The target was a stress-response A/B barrel domain-containing protein from Aspergillaceae, possibly one domain of a longer chain: MQVTHIVLLQFNPDVTPMERQNIANKIKALREECLWPETSKPYIVSIKGGADVSVEGLQNGISHAFVFVFENIEHRDYFVKSDPAHLLLLQGVKSSLAKVQVVDFVDGEVA

The starting binder was a nanobody, numbered here sequentially and not by an antibody scheme: QVQLVESGGGLVQAGGSLRLSCAASGSLNSDTVMGWYRQAPGKQRELVAVILRNGAARYADSVEGRSTISSDNAKNTVYLQLSSLKPEDTAVYYCNANPKPWDVLDDDYDYWGQGTQVTVSS

Computed backbone of the complex, before any changes:
Amino acid sequence: MQVTHIVLLQFNPDVTPMERQNIANKIKALREECLWPETSKPYIVSIKGGADVSVEGLQNGISHAFVFVFENIEHRDYFVKSDPAHLLLLQGVKSSLAKVQVVDFVDGEVA
Amino acid sequence: QVQLVESGGGLVQAGGSLRLSCAASGSLNSDTVMGWYRQAPGKQRELVAVILRNGAARYADSVEGRSTISSDNAKNTVYLQLSSLKPEDTAVYYCNANPKPWDVLDDDYDYWGQGTQVTVSS
Repeated sequence: MQVTHIVLLQFNPDVTPMERQNIANKIKALREECLWPETSKPYIVSIKGGADVSVEGLQNGISHAFVFVFENIEHRDYFVKSDPAHLLLLQGVKSSLAKVQVVDFVDGEVA
Repeated sequence: QVQLVESGGGLVQAGGSLRLSCAASGSLNSDTVMGWYRQAPGKQRELVAVILRNGAARYADSVEGRSTISSDNAKNTVYLQLSSLKPEDTAVYYCNANPKPWDVLDDDYDYWGQGTQVTVSS
């Protein structure tokens, strides 16, 4: 079953628009850089993301959202806990982030 | 609580090699990410390399091809082999350990060593 992984970000105020774009580009590049150990091939189905364009005023400081799709829980778990490209990116960007929220789901599993 | 002690720094001529060691005391879980950072005078601290308990590793572009990170999990020790050193590699090198690396906003789990100086003479 595919897993949808949603990451909501707020940048620190001192992070410039150019820096925000650079970070966003690096996040989207993970689609190509995260490789499955046995095959050495990309395993992330898709990454979509960008700056908030909502109109409700309910973003609560969140400025950017990124949505990852994985083929299964094993791929999602590897991405989160073990993937060096992902973990290297996290170590380099975490000082730029004021807020991070993560929600994962499998489509149709509500209970 | 994790304590980290770096060693292996020193003065080396350009083109030379050094092996840095980072010994961790305390309990490291299977999720712990260890890594090396460096900070040159007047510059921001930058990531050099990261390694997972299973041996998987990644490198910053600035050192790829010239460095190797490895671990001895039985000794809770991580190594950084630097080769083909250049004067611009001159920096204080810091070891880092994070037992919960996906929790990017919780600094309570970021443990740092005191650093070891690497100086590359021309």

The site was a mostly helical face of the target, from Val80 to Lys94, with the adjoining loop and strand up to Val100. Binder Leu47, Val50, Leu52, Ala56 and Arg58 covered the target patch around Pro84, Leu87 and Leu88, while framework Tyr37 hydrogen-bonded to target Gln91. The binder's CDR3 loop reached from target Val80 to Val100 and formed a salt bridge with target Lys94.

All structures and binding effects described here came from computation, not experiment. Each trial mutated the best binder so far, called the template, and was compared with it.

## Trial 1: Leu52Ile + Leu105Trp

Leu52, in CDR2, touched target Ser82, Pro84 and Leu87, and Leu105, in CDR3, lay against target Leu97, Lys99 and Val100. The variant scored below the template. Ile52 lost Leu87, Trp105 kept only Val100, and binder Tyr37 lost its hydrogen bond. Both replacements were hydrophobic, so shape was the likely problem.

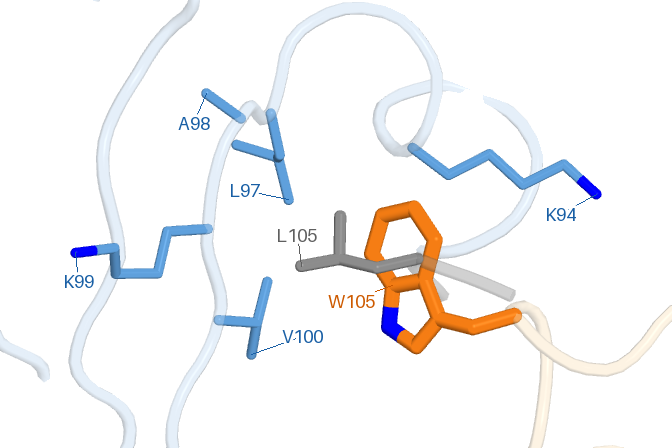
Leu105Trp, with the old side chain in gray, the new one in orange, and target Lys94 and Leu97 to Val100 in blue. Here and below, any dashes link polar atoms that lie close in one sampled model; the text goes by what most predictions agree on, which may be fewer bonds.

## Trial 2: Asn54Asp + Pro99Leu

Neither Asn54 in CDR2 nor Pro99 in CDR3 had a steady contact with the target. Computed binding stayed about level, and the template was kept. The new residues also lay clear of the interface, although binder Leu52 slipped off target Leu87.

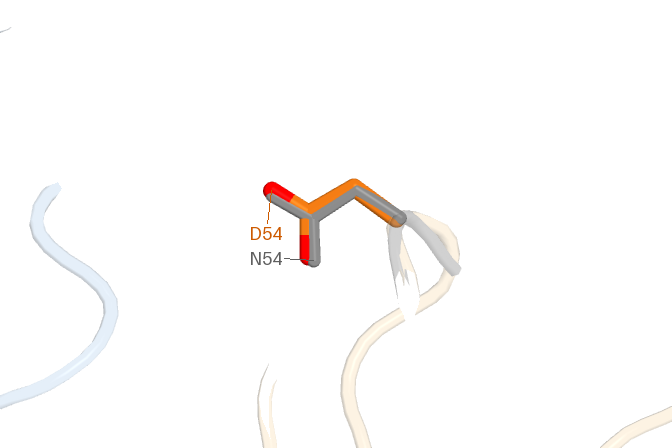
Asn54Asp, with the old binder laid onto the new pose and no target residue near enough to draw.

## Trial 3: Tyr59Leu + Asp106Asn

Tyr59, in CDR2, only grazed target Leu88, and Asp106, in CDR3, made no lasting contact. The modelled interaction got stronger, and this variant became the template. Neither position gained a contact. Elsewhere, binder Leu47 and Val50 settled against target Gln91 as Tyr37 lost its bond to it, and binder Val104 left target Lys94. The benefit was probably indirect and could not be assigned to either mutation.

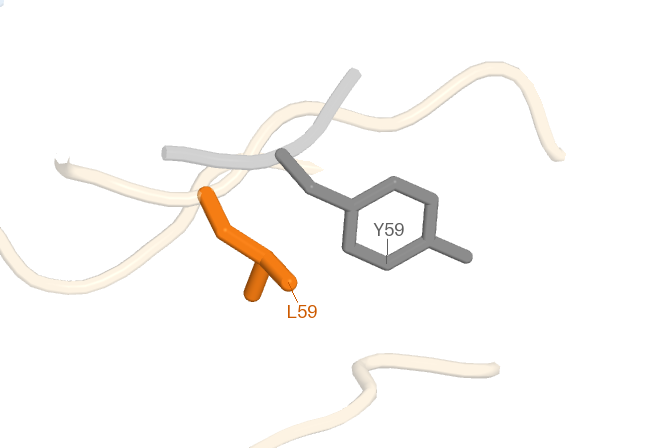
Tyr59Leu, with no target residue close enough to show.

## Trial 4: Leu59Ile

The newly introduced Leu59 only brushed target Leu88. Its isomer scored about the same and was not adopted. Ile59 was equally peripheral, which probably explained why branching mattered so little.

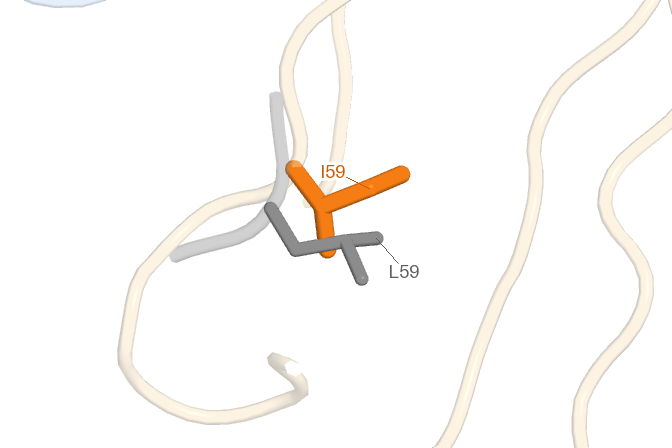
Leu59Ile, with no target residue in drawing range.

## Trial 5: Leu52Phe + Ala56Leu

In CDR2, Leu52 rested on target Ser82, Pro84 and Leu87, and Ala56 shared Pro84. Computed binding went down. Phe52 gave up Ser82, while Leu56 left Pro84 and made only glancing contact with target Tyr78. Two larger side chains may have been too much for this corner.

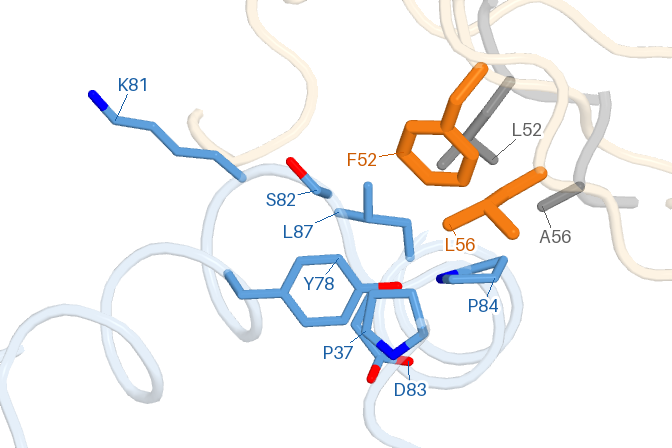
Leu52Phe + Ala56Leu beside target residues including Tyr78, Ser82, Pro84 and Leu87.

## Trial 6: Arg58Asn + Pro101Glu

Arg58, in CDR2, stretched across target Pro84, Ala85 and Leu88, and Pro101, in CDR3, touched target Leu87. The variant scored far below the template. Glu101 kept Leu87, reached target Leu90 and hydrogen-bonded to target Gln91, as binder Tyr37 again did. However, the shorter Asn58 lost Ala85, binder Leu52 lost Pro84, and binder Val50 lost Gln91. The new bonds may not have repaid the lost packing and the cost of placing a charge beside leucines.

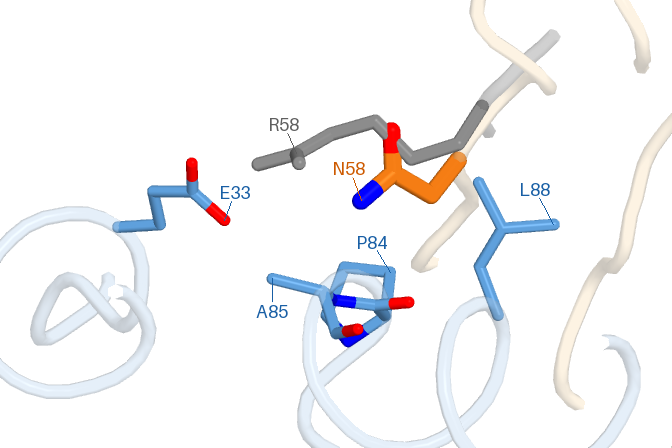
Arg58Asn with target Glu33, Pro84, Ala85 and Leu88.

## Trial 7: Leu52Asn + Pro101Thr

Leu52 covered target Ser82, Pro84 and Leu87, the last of which Pro101 also touched. Computed binding went up, and both mutations were carried forward. Asn52 drew back to Ser82 and hydrogen-bonded to its backbone, while Thr101 kept Leu87. Binder Val50 moved from target Gln91 to Pro84, and binder Tyr37 regained its bond to Gln91. An amide plausibly suited the exposed backbone better than a hydrocarbon, though threonine may also have helped by relaxing CDR3.

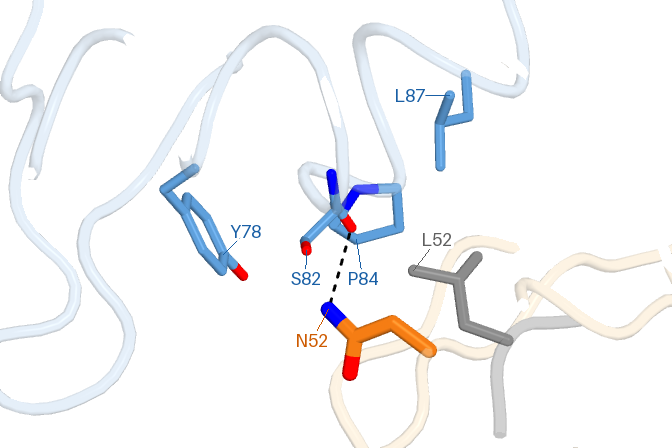
Leu52Asn with target Tyr78, Ser82, Pro84 and Leu87.

## Trial 8: Asp108Glu

Asp108, in CDR3, had no steady partner on the target. The modelled interaction was essentially unchanged, so the template stood. Glu108 carried the same charge and likewise found no partner.

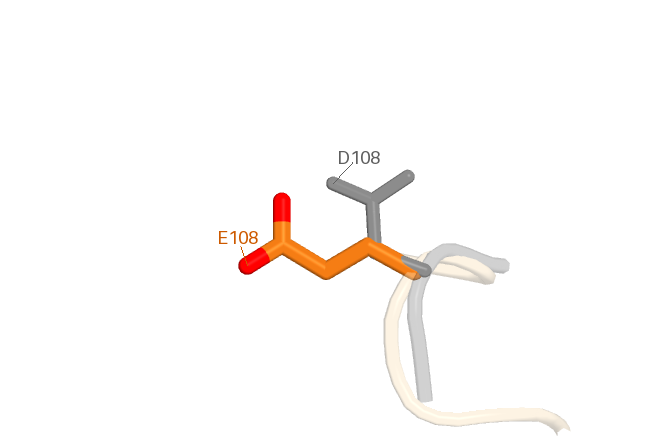
Asp108Glu, with no target residue nearby to draw.

## Trial 9: Pro99Leu

Pro99, which still made no lasting target contact, was now mutated alone. The variant scored above the template and replaced it. Leu99 stayed off the target, but binder Val50 gained target Leu87 while binder Tyr37 lost its hydrogen bond. Removing the proline may have let CDR3 settle differently. The neutral result in trial 2 could have reflected either the accompanying Asn54Asp or the earlier template.

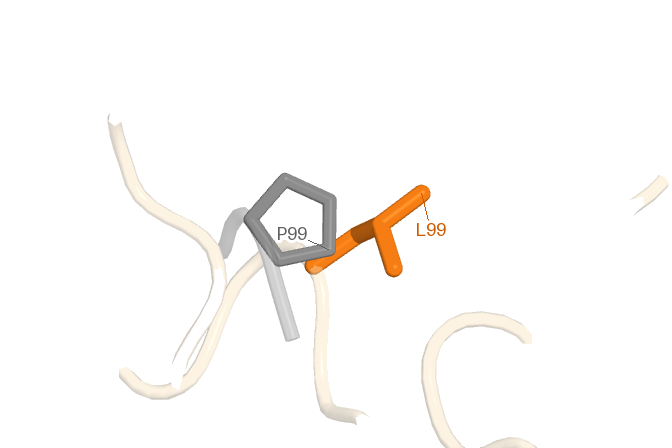
Pro99Leu, with no target residue close enough to appear.

## Trial 10: Asn98His + Val104Ala

In CDR3, Asn98 lightly touched target Gln91 and Lys94, and Val104 sat against target Leu90 and Val100. Computed binding went down sharply. The complex could not be modelled with confidence, so no new contacts could be read. Alanine may have underfilled a hydrophobic spot, but histidine could also have been responsible.

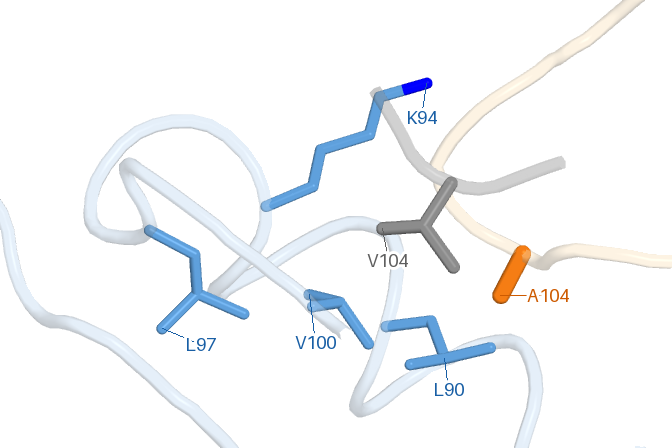
Val104Ala with target Leu90, Lys94, Leu97 and Val100.

## Trial 11: Ala56Val

Ala56 lay against target Pro84. With valine there, the modelled interaction got much weaker. Val56 kept Pro84 and added target Pro37, and binder Asn52 and Thr101 formed hydrogen bonds to target Tyr78 and the Lys81 backbone, respectively. Yet binder Val50 lost both target Leu87 and Leu88. The extra bulk probably levered CDR2 away from the central leucines, consistent with trial 5.

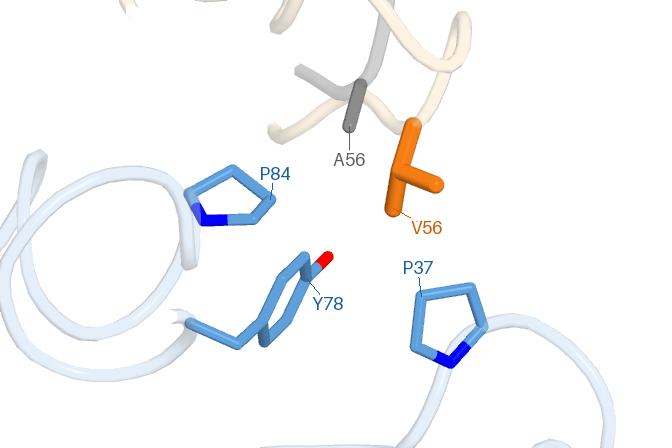
Ala56Val with target Pro37, Tyr78 and Pro84.

## Trial 12: Thr101Pro + Val104Leu

Thr101 touched target Leu87, and Val104 touched target Leu90 and Val100. This pair scored far below the template. Both new residues kept those partners, and the only loss was binder Val50's contact with Leu87. The contacts did little to explain so large a drop, though the restored proline or the longer leucine may have strained the loop.

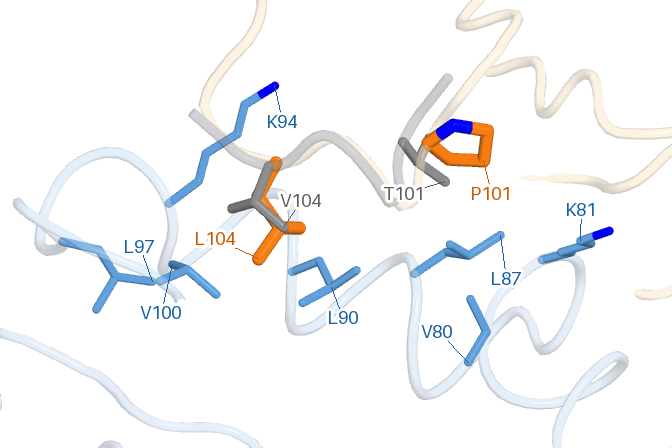
Thr101Pro + Val104Leu among target residues including Leu87, Leu90 and Val100.

## Trial 13: Asp31Gln + Asn98Asp

Asp31, in CDR1, skimmed target Lys81, as Asn98 did target Gln91 and Lys94. Computed binding went down steeply. Gln31 remained marginal, and Asp98 had no steady contact. Binder Tyr37, Asn52 and Thr101 gained hydrogen bonds, but binder Val50 lost target Leu87 and Leu88, and binder Leu105 lost target Lys99. As in trial 11, polar gains seemed a poor exchange for packing.

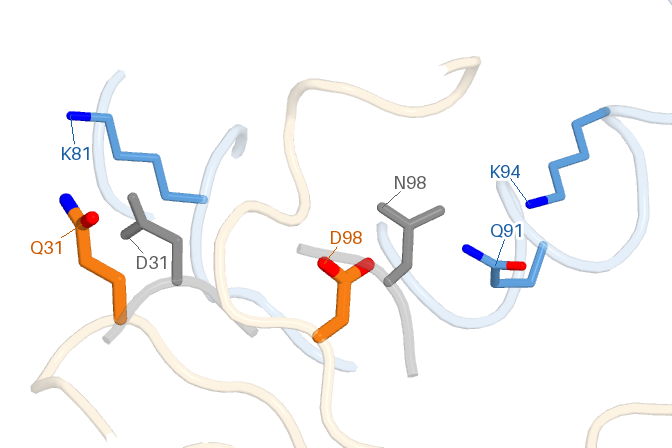
Asp31Gln + Asn98Asp with target Lys81, Gln91 and Lys94.

## Trial 14: Arg58Tyr + Asp110Tyr

Arg58 by now formed a salt bridge with target Glu33 besides covering Pro84, Ala85 and Leu88, and Asp110, in CDR3, paired with target Lys94. The modelled interaction got far weaker. Tyr58 preserved the packing, and Tyr110 hydrogen-bonded to target Gln91 and Lys94, but both original salt bridges were gone. Binder Asp107 took over Lys94, while binder Val50 and Trp102 lost target Leu87 and Val80, respectively. Neutral rings apparently could not replace one or both charges.

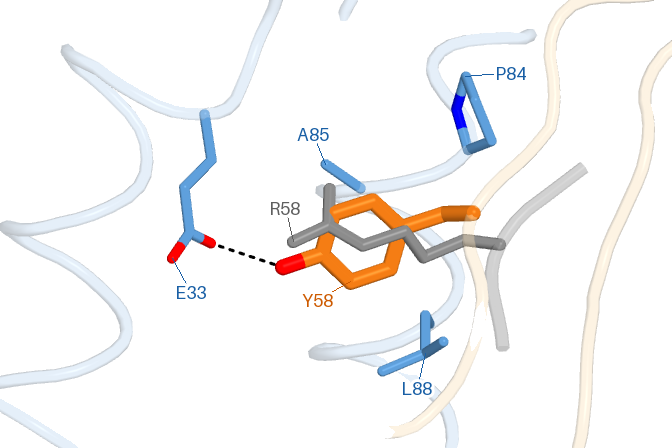
Arg58Tyr with target Glu33, Pro84, Ala85 and Leu88.

## Trial 15: Asn98Leu + Trp102Ala

Asn98 lay at the fringe of target Gln91 and Lys94, and Trp102, in CDR3, covered target Val80 and Lys81. The variant scored far below the template. Ala102 scarcely reached Val80, Leu98 met target Leu87, and the binder shifted. It gained contacts with target Tyr78, Lys81 and Ser82, but binder Val50 left Leu88, Thr101 left Leu87, and Asp110 lost its salt bridge. Removing the large ring may have released an anchor, although Leu98 could also have driven the shift.

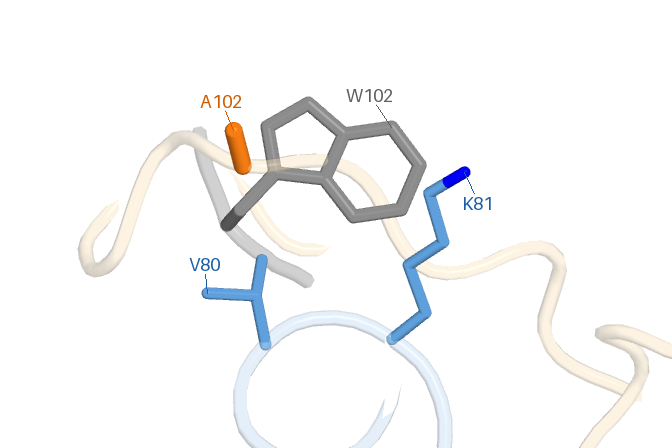
Trp102Ala with target Val80 and Lys81.

## Trial 16: Asp31Thr + Thr101Ala

Asp31 was just within reach of target Lys81, and Thr101 rested on target Leu87. Computed binding went down by a wide margin. Thr31 sat closer against Lys81, Ala101 kept Leu87, and binder Tyr37 bonded to target Gln91, but binder Val50 lost Leu87. These modest changes left the drop largely unexplained. Losing either the charge near Lys81 or threonine's bulk and hydroxyl might have mattered.

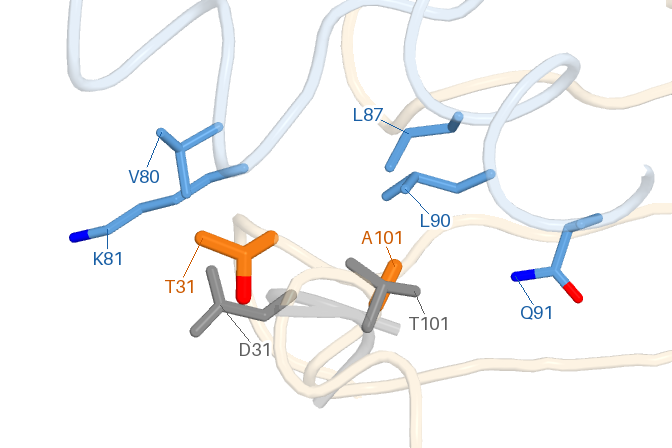
Asp31Thr + Thr101Ala with target residues including Lys81 and Leu87.

## Trial 17: Val104Gln

Val104 nestled against target Leu90 and Val100. With glutamine as the only change, the modelled interaction got much weaker. No reliable binding arrangement emerged. A long polar side chain probably fitted badly between these hydrophobic residues, and the results with alanine and leucine, though not isolated, also fitted a need for valine's size and shape.

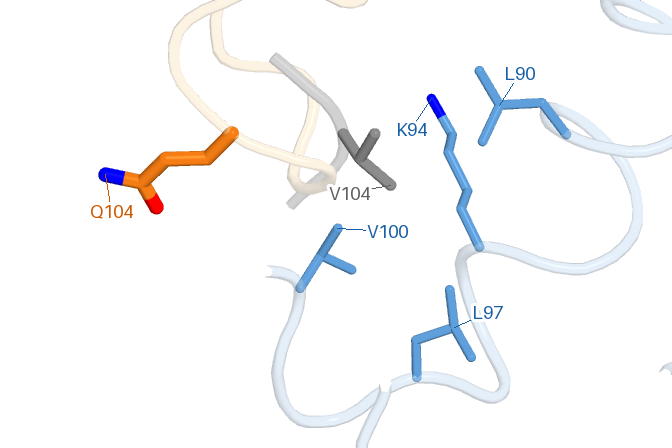
Val104Gln laid onto the earlier design's pose, with target Leu90, Lys94, Leu97 and Val100.

## Trial 18: Asn98Asp + Thr101Pro

Asn98 made only faint contact with target Gln91 and Lys94, while Thr101 touched target Leu87. The combination scored far below the template. Unlike in trial 13, Asp98 hydrogen-bonded to Gln91 and formed a salt bridge with Lys94. Pro101 kept Leu87, but binder Val50 lost it, as in trial 12. The recurrence cast suspicion on the proline, although both Asp98 variants had also fared badly.

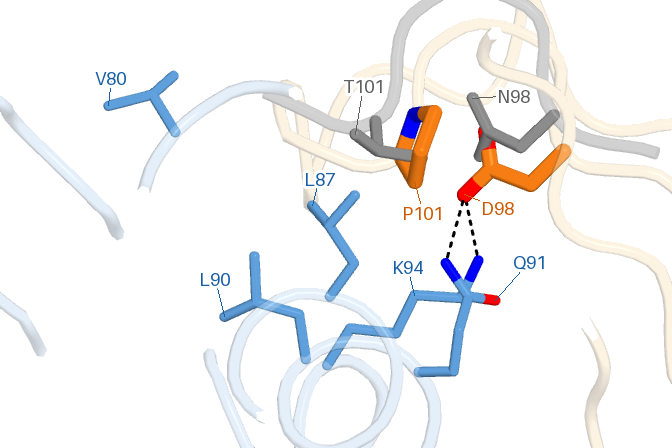
Asn98Asp + Thr101Pro with target Val80, Leu87, Leu90, Gln91 and Lys94.

## The resulting design

The best design came from trial 9 and carried Leu52Asn + Tyr59Leu + Pro99Leu + Pro101Thr + Asp106Asn. It scored far above the starting nanobody, with a confidently predicted interface.

Its sequence was: QVQLVESGGGLVQAGGSLRLSCAASGSLNSDTVMGWYRQAPGKQRELVAVINRNGAARLADSVEGRSTISSDNAKNTVYLQLSSLKPEDTAVYYCNANLKTWDVLNDDYDYWGQGTQVTVSS

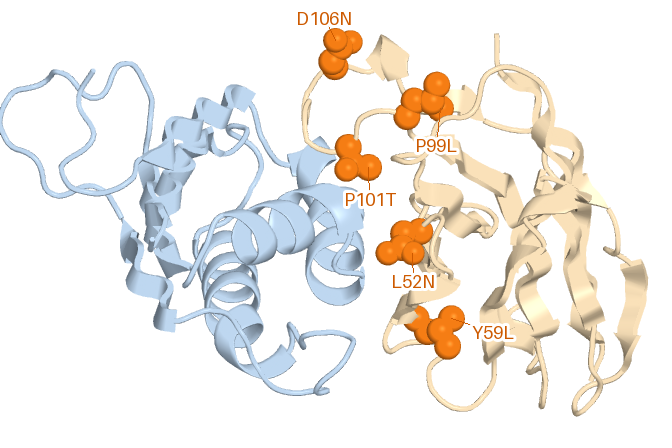
The whole final complex, with the target in pale blue, the binder in pale orange and the side chains that differ from the start as orange spheres.

The predictions favored close hydrophobic packing on target Leu87 and Leu88, supplied by binder Val33, Leu47, Val50 and Thr101. Val50 lost one or both leucines in most of the later, poorer variants. Around this center, the models preferred a compact valine at binder position 104 against target Leu90 and Val100, leucine at 105 along target Leu97, Lys99 and Val100, a large ring at 102 over target Val80 and Lys81, and a small residue at 56 beside target Pro84.

At the rim, the favored design paired binder Asn52 with the target's Ser82 backbone, binder Arg58 with target Glu33, and binder Asp110 with target Lys94. Away from direct contact, leucine was preferred to proline at binder position 99. Apart from positions 56, 99 and 104, these preferences rested on paired mutations or on contacts alone. The predictions argued against added bulk at 56, a long polar residue at 104 and, less certainly, restoring Pro101 or replacing Asn98. Above all, they disfavored gaining hydrogen bonds at the expense of packing on the target's central leucines.